Mutating a minibinder against phosphoglycolate phosphatase

The target is phosphoglycolate phosphatase from Hyphomicrobiales: MKPILIFDLDGTLIDSAPDLHAAASRLLEREGHPPLSLTTIRSFIGNGIPVLVERIVATAGLDPLDHPRLVAAFLEDYLAHSTDLTGPYPGVVEVLAELKQSGFVLGVCTNKPHRPAEKILEDLGLAAFFDGLIGGDTLKTRKPEPDGLLLLKDSLGGGPIVYVGDSEVDAETSRRAGIPFALFEAGYRKTAVSEIPHDASFSTFRELPAVARVLLPVPA

The starting binder is: SPAMITTLFQVIDVAMEAIREGKPIDPLIYFDAILMFAQLDEQDNPGDPQSEATAELAREVQDYAYANADGMSGQDFVDLFQEQRDKLEEILQ

Backbone model:
């Protein structure tokens, strides 16, 4: 069976915080509020767009009754600009190509909604590397529930698998799924690397092929 | 939940009004937003039949809209939003 690598998107494959911050800044300007900092907006990422906007509304003192309208407006604006500042982390493209050449099957498991995730992967020229995508609205459940990760494993052939992510949510997802977890250190985690359960960690993507080979279950 | 269905009425009404006013919106984005809210409601209310029915409806309508968008007029989208709204009213009761 072919080896499988599944990746988180935001904070793992791509640095999407600048575009989310830009979209938040445009939303806040339209509502008559100064922009929040990039650091603040980055801390709101990981639970989907309605939660991101809810946190913006609360922090900026906007009217909570406007939340549904603001989510729709944010999403429309973000989709029109989702790759203006967003790019893959250094080494991602080269490593994905190396893994595919080596016979790996690759997938994405993200809490970002399927349509924005798919568009970003296409616009950045990454879509051709991936054989499967589970977005935050693809299934009834989302991370940290393991369902998406387990479905991807089965749909990609059921082979030896490693999950690659950057955050506490990813670590918990991998733990629930019973799948080895490789932690990318430079993403959007809120706590120290030592506080996040992982089987290996790495700080540059060029390390990942070696890390993955160490973590892959040995066939019986 | 009743509160989430009321929220979804607001998103639907914003979309329908924007289309009726001739604003250049993408109706598919509003169906995306509706599904996002419904799934948040389901996450916040695990096992609740109303939350589950709301999310199931939102996914069904979104799937239909994406499959048929190229052939839909603005009025067709308004009709679809209204149909979703009516079904949400049934779920609320």
């Amino acid at each position: 069976m072919k080896p499988i690598l599944i990746f988180d998107l935001d904070g793992t494959l791509i640095d999407s915080a600048p575009d989310l911050h830009a979209a938040a800044s445009r939303l806040l300007e339209r509502e008559g509020h100064p922009p929040l900092s990039l650091t603040t907006i980055r801390s709101f990422i990981g639970n989907g767009i309605p939660v991101l906007v809810e946190r913006i509304v609360a922090t900026a003192g906007l009217d909570p009754l406007d939340h549904p309208r603001l989510v729709a407006a944010f999403l429309e604006d973000y989709l029109a600009h989702s790759t203006d500042l967003t790019g893959p982390y250094p080494g991602v493209v080269e490593v994905l190509a190396e893994l595919k050449q080596s016979g790996f099957v690759l997938g994405v498991c993200t809490n970002k909604p399927h349509r924005p995730a798919e568009k970003i992967l296409e616009d950045l020229g990454l879509a051709a590397f991936f054989d499967g995508l589970i977005g935050g609205d693809t299934l009834k459940t989302r991370k940290p529930e393991p369902d998406g990760l387990l479905l991807l494993k089965d749909s990609l052939g059921g082979g030896p698998i490693v999950y690659v992510g950057d955050s506490e949510v990813d670590a918990e997802t991998s733990r629930r799924a019973g799948i080895p977890f490789a932690l990318f250190e430079a993403g959007y985690r809120k706590t120290a690397v030592s506080e996040i359960p992982h089987d290996a960690s790495f700080s540059t993507f060029r390390e990942l092929p070696a890390v993955a080979r160490v973590l892959l279950p040995v066939p019986a | 939940s009743p509160a989430m269905i009321t929220t979804l009425f607001q998103v639907i009404d914003v979309a329908m009004e924007a289309i009726r006013e001739g604003k250049p919106i993408d109706p598919l984005i509003y169906f995306d937003a509706i599904l996002m809210f419904a799934q948040l409601d389901e996450q916040d209310n695990p096992g609740d039949p109303q939350s589950e029915a709301t999310a199931e409806l939102a996914r069904e309508v979104q799937d239909y809209a994406y499959a048929n968008a190229d052939g839909m007029s603005g009025q067709d989208f308004v009709d679809l939003f209204q149909e979703q709204r009516d079904k949400l009213e049934e779920i609320l009761q």

All structures and binding outcomes here are computed predictions, not measurements.

1. True or false: with Y30L and L35K, the binder is predicted to bind less well than the starting design. True. Originally, binder Y30 rests against target A72 and binder L35 against target D137. The variant cannot be placed reliably on the target. Lysine might seem a natural partner for aspartate, but the two mutations come together, so neither can be judged separately.

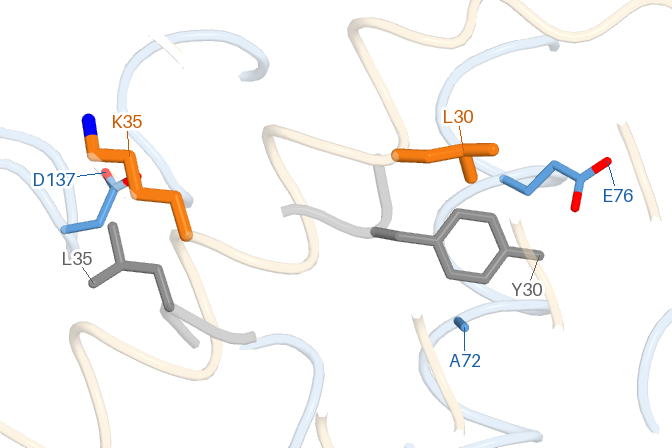
Y30L and L35K near target A72, E76 and D137, with old side chains gray, new ones orange and target residues blue. Only one of the repeated predictions is pictured each time, with dashes for its possible hydrogen bonds; the text goes by what most predictions agree on, which may be fewer bonds.

2. Any binding penalty from D26L? Yes, a penalty is predicted, and the starting design stays. Binder D26, in a loop, forms a salt bridge with target R115. Leucine has no charge to offer, which may explain the decline, though the variant's position is too uncertain to confirm it.

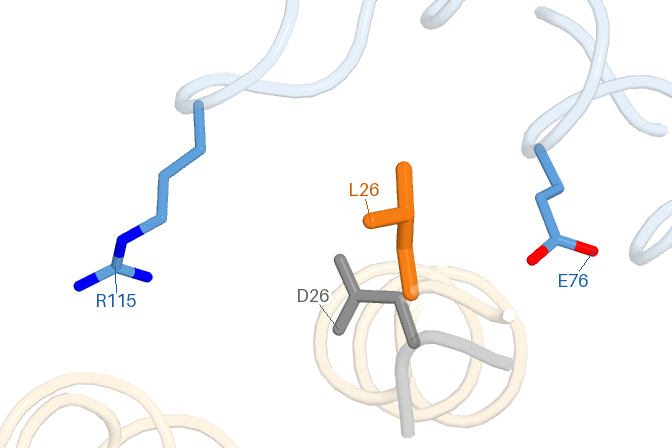
D26L with target E76 and R115.

3. Should we expect V14L and L28K to boost binding? Yes, a large boost is likely, and both carry forward. In binder helix 1, V14 has no lasting contact, whereas the longer L14 reaches target R69. In helix 2, L28 only grazes target R115, and K28 finds no steady partner. The added packing may help, but neither mutation is tested alone. Binder D26 loses its salt bridge, so that pairing appears dispensable here.

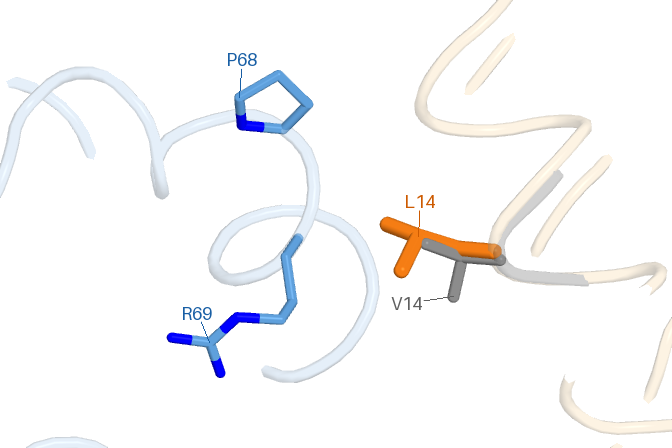
V14L beside target P68 and R69.

4. Is predicted binding gained or reduced with Y30F and F37W? Greatly reduced. Before the change, binder Y30 touches target A72, and binder F37 nestles among target P50, H67, P68 and V71. Tryptophan may be too bulky there, or the tyrosine hydroxyl may matter. With no dependable model of the complex, the cause stays open.

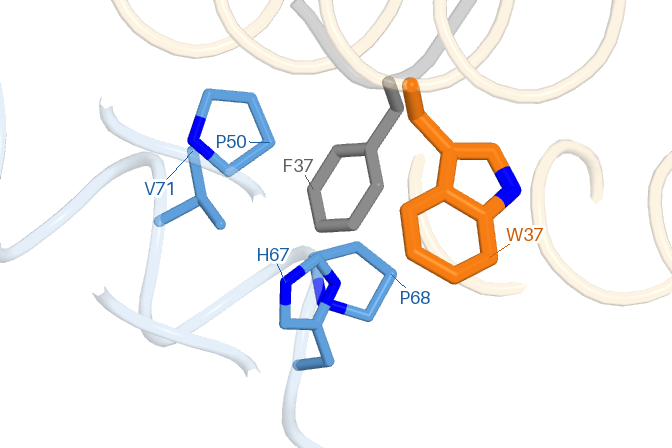
F37W among target P50, H67, P68 and V71.

5. What's the likely effect of L40D? Likely a large loss in binding, so it is set aside. This helix 2 position trades hydrophobic packing against target V51 for a salt bridge with target R142. In this setting, the charge pair apparently fails to repay the lost packing and the cost of drawing aspartate out of water.

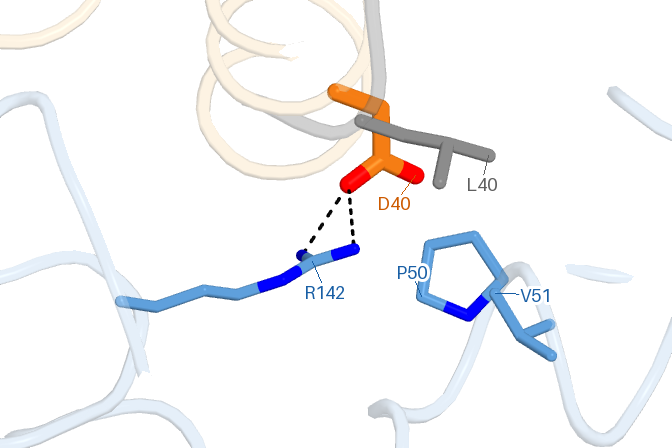
L40D with target P50, V51 and R142.

6. True or false: with Y30F, L40P and R59K, predicted binding falls below that of the best design so far. True, by a wide margin. Binder Y30 and L40 start out against target A72 and V51, while binder R59 hydrogen-bonds to the backbone of target D137. The variant has no clear placement. Proline tends to disrupt helices, making L40P a reasonable suspect, but the other mutations may contribute.

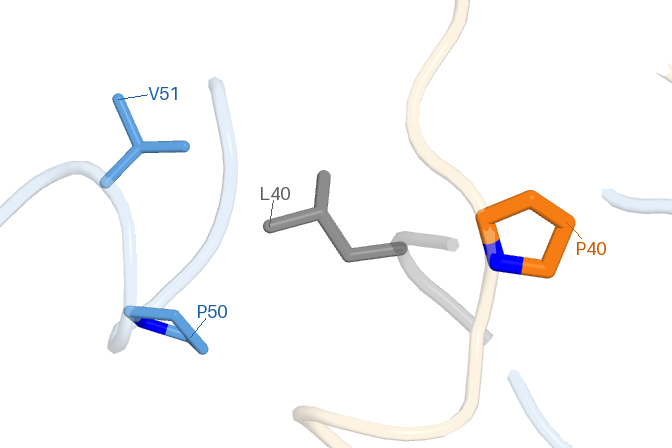
L40P near target P50 and V51, with the variant overlaid on the earlier design's pose.

7. Any binding penalty from I29D? Yes, a heavy one is predicted. In binder helix 2, I29 lies against target L75, E76 and L79. Aspartate would remove hydrophobic contact and bring a negative charge near that glutamate. This is an inference from the old contacts, since the variant settles into no trustworthy arrangement.

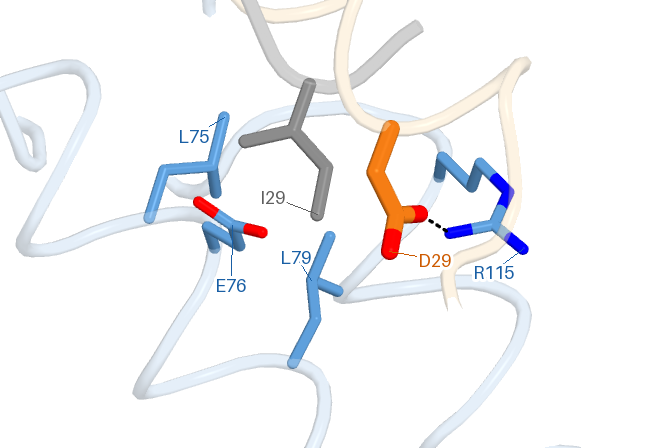
I29D with target L75, E76, L79 and R115.

8. Should we expect T6E, Q10A and L40D to boost binding? Yes, a large boost is likely, and this becomes the best design so far. Binder D40 again exchanges target V51 for a salt bridge with target R142. Binder A10 keeps the contact with target P68, which binder E6 just brushes. The binder also shifts: its T7 moves from target P68 to V71, its V11 moves from target P68 to A72 and L75, and its L14 leaves target R69. Since L40D alone fares badly in step 5, one or both helix 1 mutations probably allow a seating that suits the aspartate.

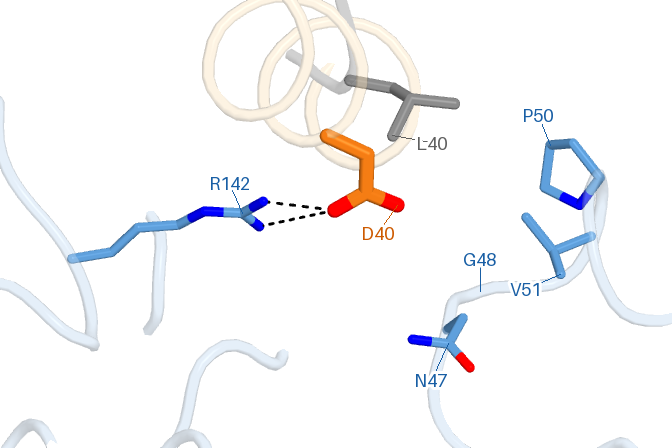
L40D among target N47, G48, P50, V51 and R142.

9. Is predicted binding gained or reduced with K23E and D40N? Sharply reduced. Binder K23, in a loop, has a salt bridge with target E76, as binder D40 does with target R142. The mutations reverse one charge and erase the other, and no convincing complex emerges. Losing either pairing could be responsible.

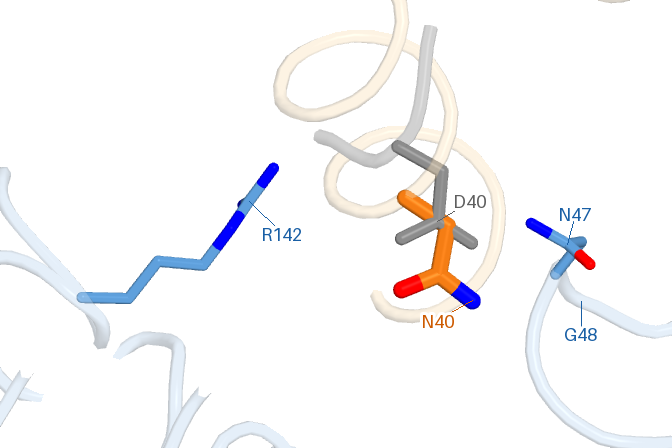
D40N near target N47, G48 and R142.

10. What's the likely effect of Q39D and D40Q? Likely a steep loss in binding. The salt bridge to target R142 passes from binder position 40 to 39, while binder Q40 leans on target N47. Several hydrogen bonds disappear: from binder position 39 to target G136 and R142, binder Q43 to target R142, and binder R59 to target D137. Relocating the charge seems a poor substitute for that network.

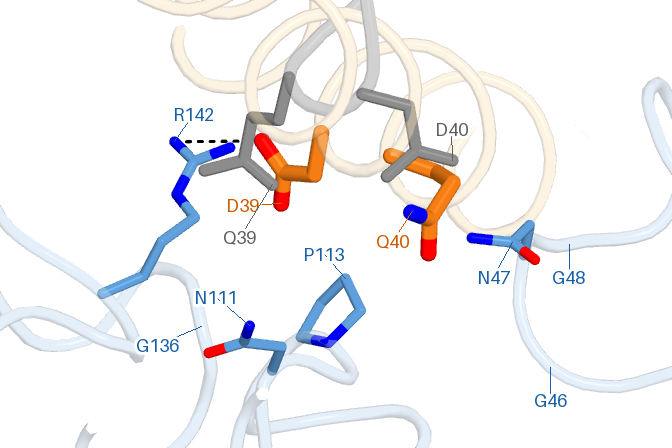
Q39D and D40Q with target residues including N47, G136 and R142.

11. True or false: with D32E, the binder is expected to hold the target less well than the best design so far. True, much less well. Binder D32 sits against target P113 and P116, close to the negative charge of target D137. The longer glutamate may crowd the prolines or worsen the repulsion, but the variant's placement is too doubtful to tell.

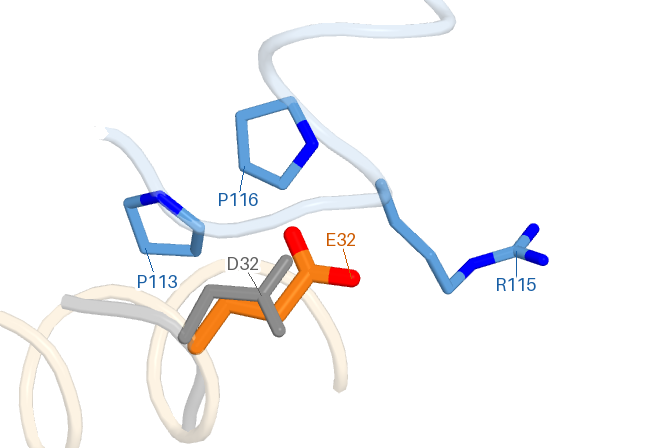
D32E beside target P113, R115 and P116.

12. Any binding penalty from Q39N? Yes, a severe one is predicted. Binder N39 keeps its contacts with target R142 but lacks glutamine's hydrogen bond to the backbone of target G136. Elsewhere, binder Y30 leaves target L79 and binder R59 meets target K140. Asparagine carries the same amide on a shorter arm, so reach probably matters here.

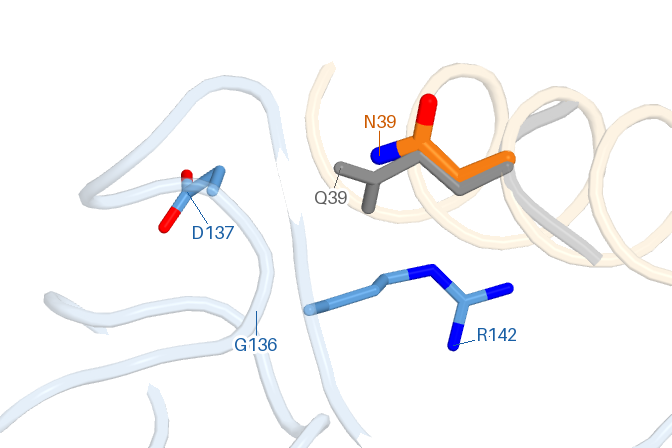
Q39N with target G136, D137 and R142.

13. Should we expect A10G, Q62D and Y66R to boost binding? No, expect a large decline. Binder A10 touches target P68, and in helix 3, Q62 hydrogen-bonds to target D137 while Y66 lies against target R115. Glycine can loosen a helix, and the other mutations each risk bringing like charges together. The variant yields no reliable structure to distinguish these explanations.

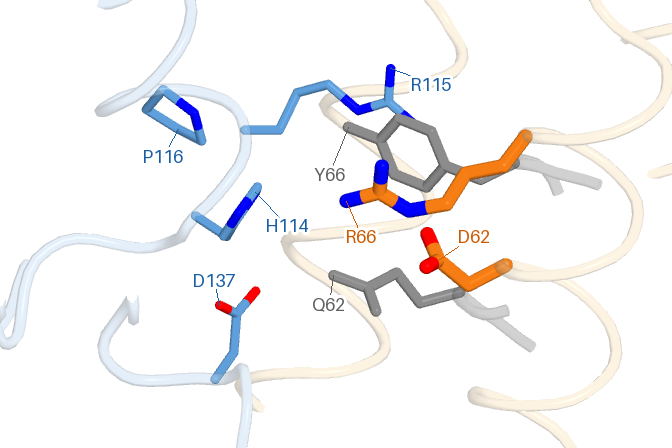
Y66R and Q62D near target H114, R115, P116 and D137.

14. Is predicted binding gained or reduced with Y66L? Neither; it's about unchanged, and Y66 stays. Leucine also rests against target R115, suggesting that an aromatic ring is unnecessary. Binder D26 regains its salt bridge to that arginine, while binder K28 presses against it despite their like charges.

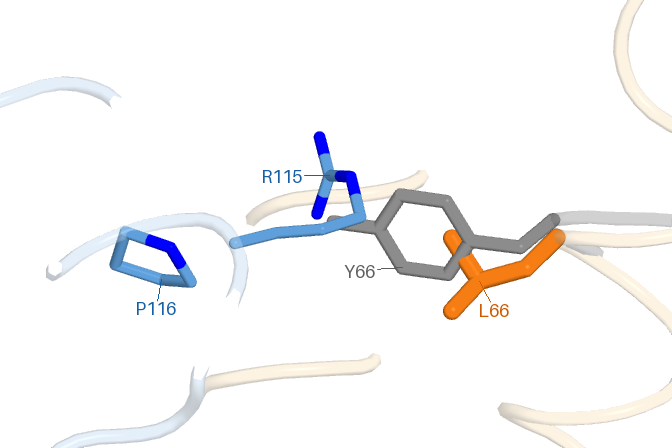
Y66L beside target R115 and P116.

15. What's the likely effect of I29D on the best design so far? Likely a gain in binding, and the mutation is kept. Binder I29 now contacts only target L79, no longer target L75 and E76 as in step 7. Aspartate preserves that contact and adds a salt bridge with target R115, so the shift in step 8 plausibly explains the reversal. Binder D26 and K28 also engage that arginine, but they do so in step 14 without a gain, which points to the new bridge at position 29.

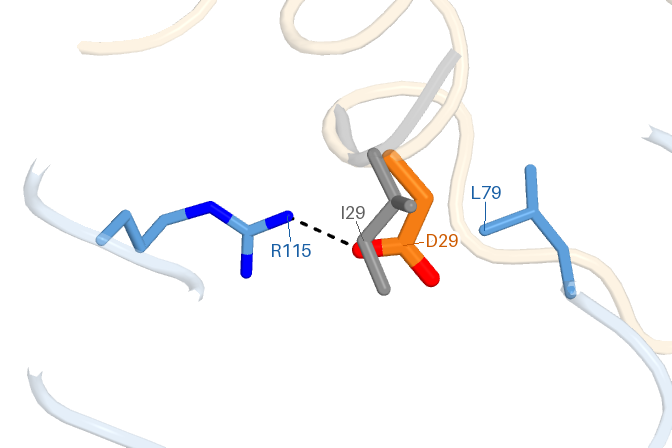
I29D with target L79 and R115.

16. True or false: with D32F, Q39E and Q43S, modeled binding is weaker than for the best design so far. True, far weaker. Binder F32 meets target N111, K112 and P113 but gives up the salt bridge that D32 now has with target R115. Binder E39 and S43 lack their predecessors' hydrogen bonds to target G136 and R142. The binder shifts, and its D26 and K28 leave target R115. New salt bridges, binder D44 to target K190 and binder D63 to target R142, apparently cannot compensate, though no single mutation can be blamed.

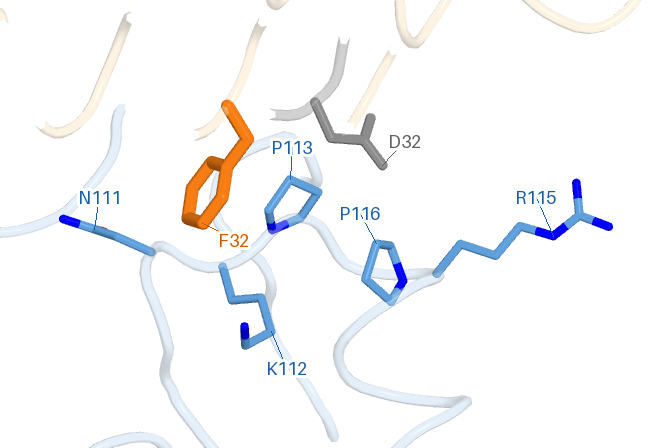
D32F among target N111, K112, P113, R115 and P116.

The best design overall comes from step 15. It carries T6E, Q10A, V14L, L28K, I29D and L40D, has a confidently modeled interface, and is predicted to bind far better than the start: SPAMIETLFAVIDLAMEAIREGKPIDPKDYFDAILMFAQDDEQDNPGDPQSEATAELAREVQDYAYANADGMSGQDFVDLFQEQRDKLEEILQ

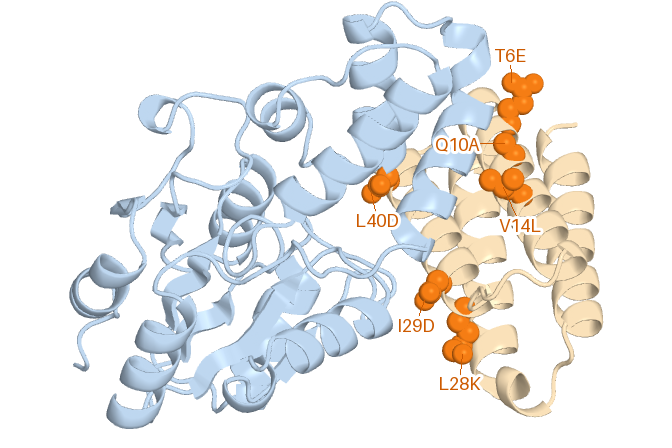
The final complex, with the target pale blue, the binder pale orange and the mutated side chains as orange spheres.

The predictions favor a binder that covers the target's helical patch of P50, P68, V71, A72, L75 and L79 with mostly nonpolar side chains. The binder does this with small or aliphatic residues at positions 7, 10, 11, 14 and 33, and with aromatic Y30 and F37.

Around that patch, they favor complementary charges: binder aspartates at 26, 29 and 32 for target R115, aspartate at 40 for target R142, and lysine at 23 for target E76. Binder Q39, Q43, R59 and Q62 supply hydrogen bonds to the target stretch from G136 to R142, while binder position 66 accepts tyrosine or leucine.

They disfavor lengthening binder D32 or shortening Q39 and, less certainly, tryptophan at 37 or proline at 40. The aspartates at 29 and 40 are favored only in the shifted seating, so a salt bridge is best weighed against the packing it replaces in the design at hand.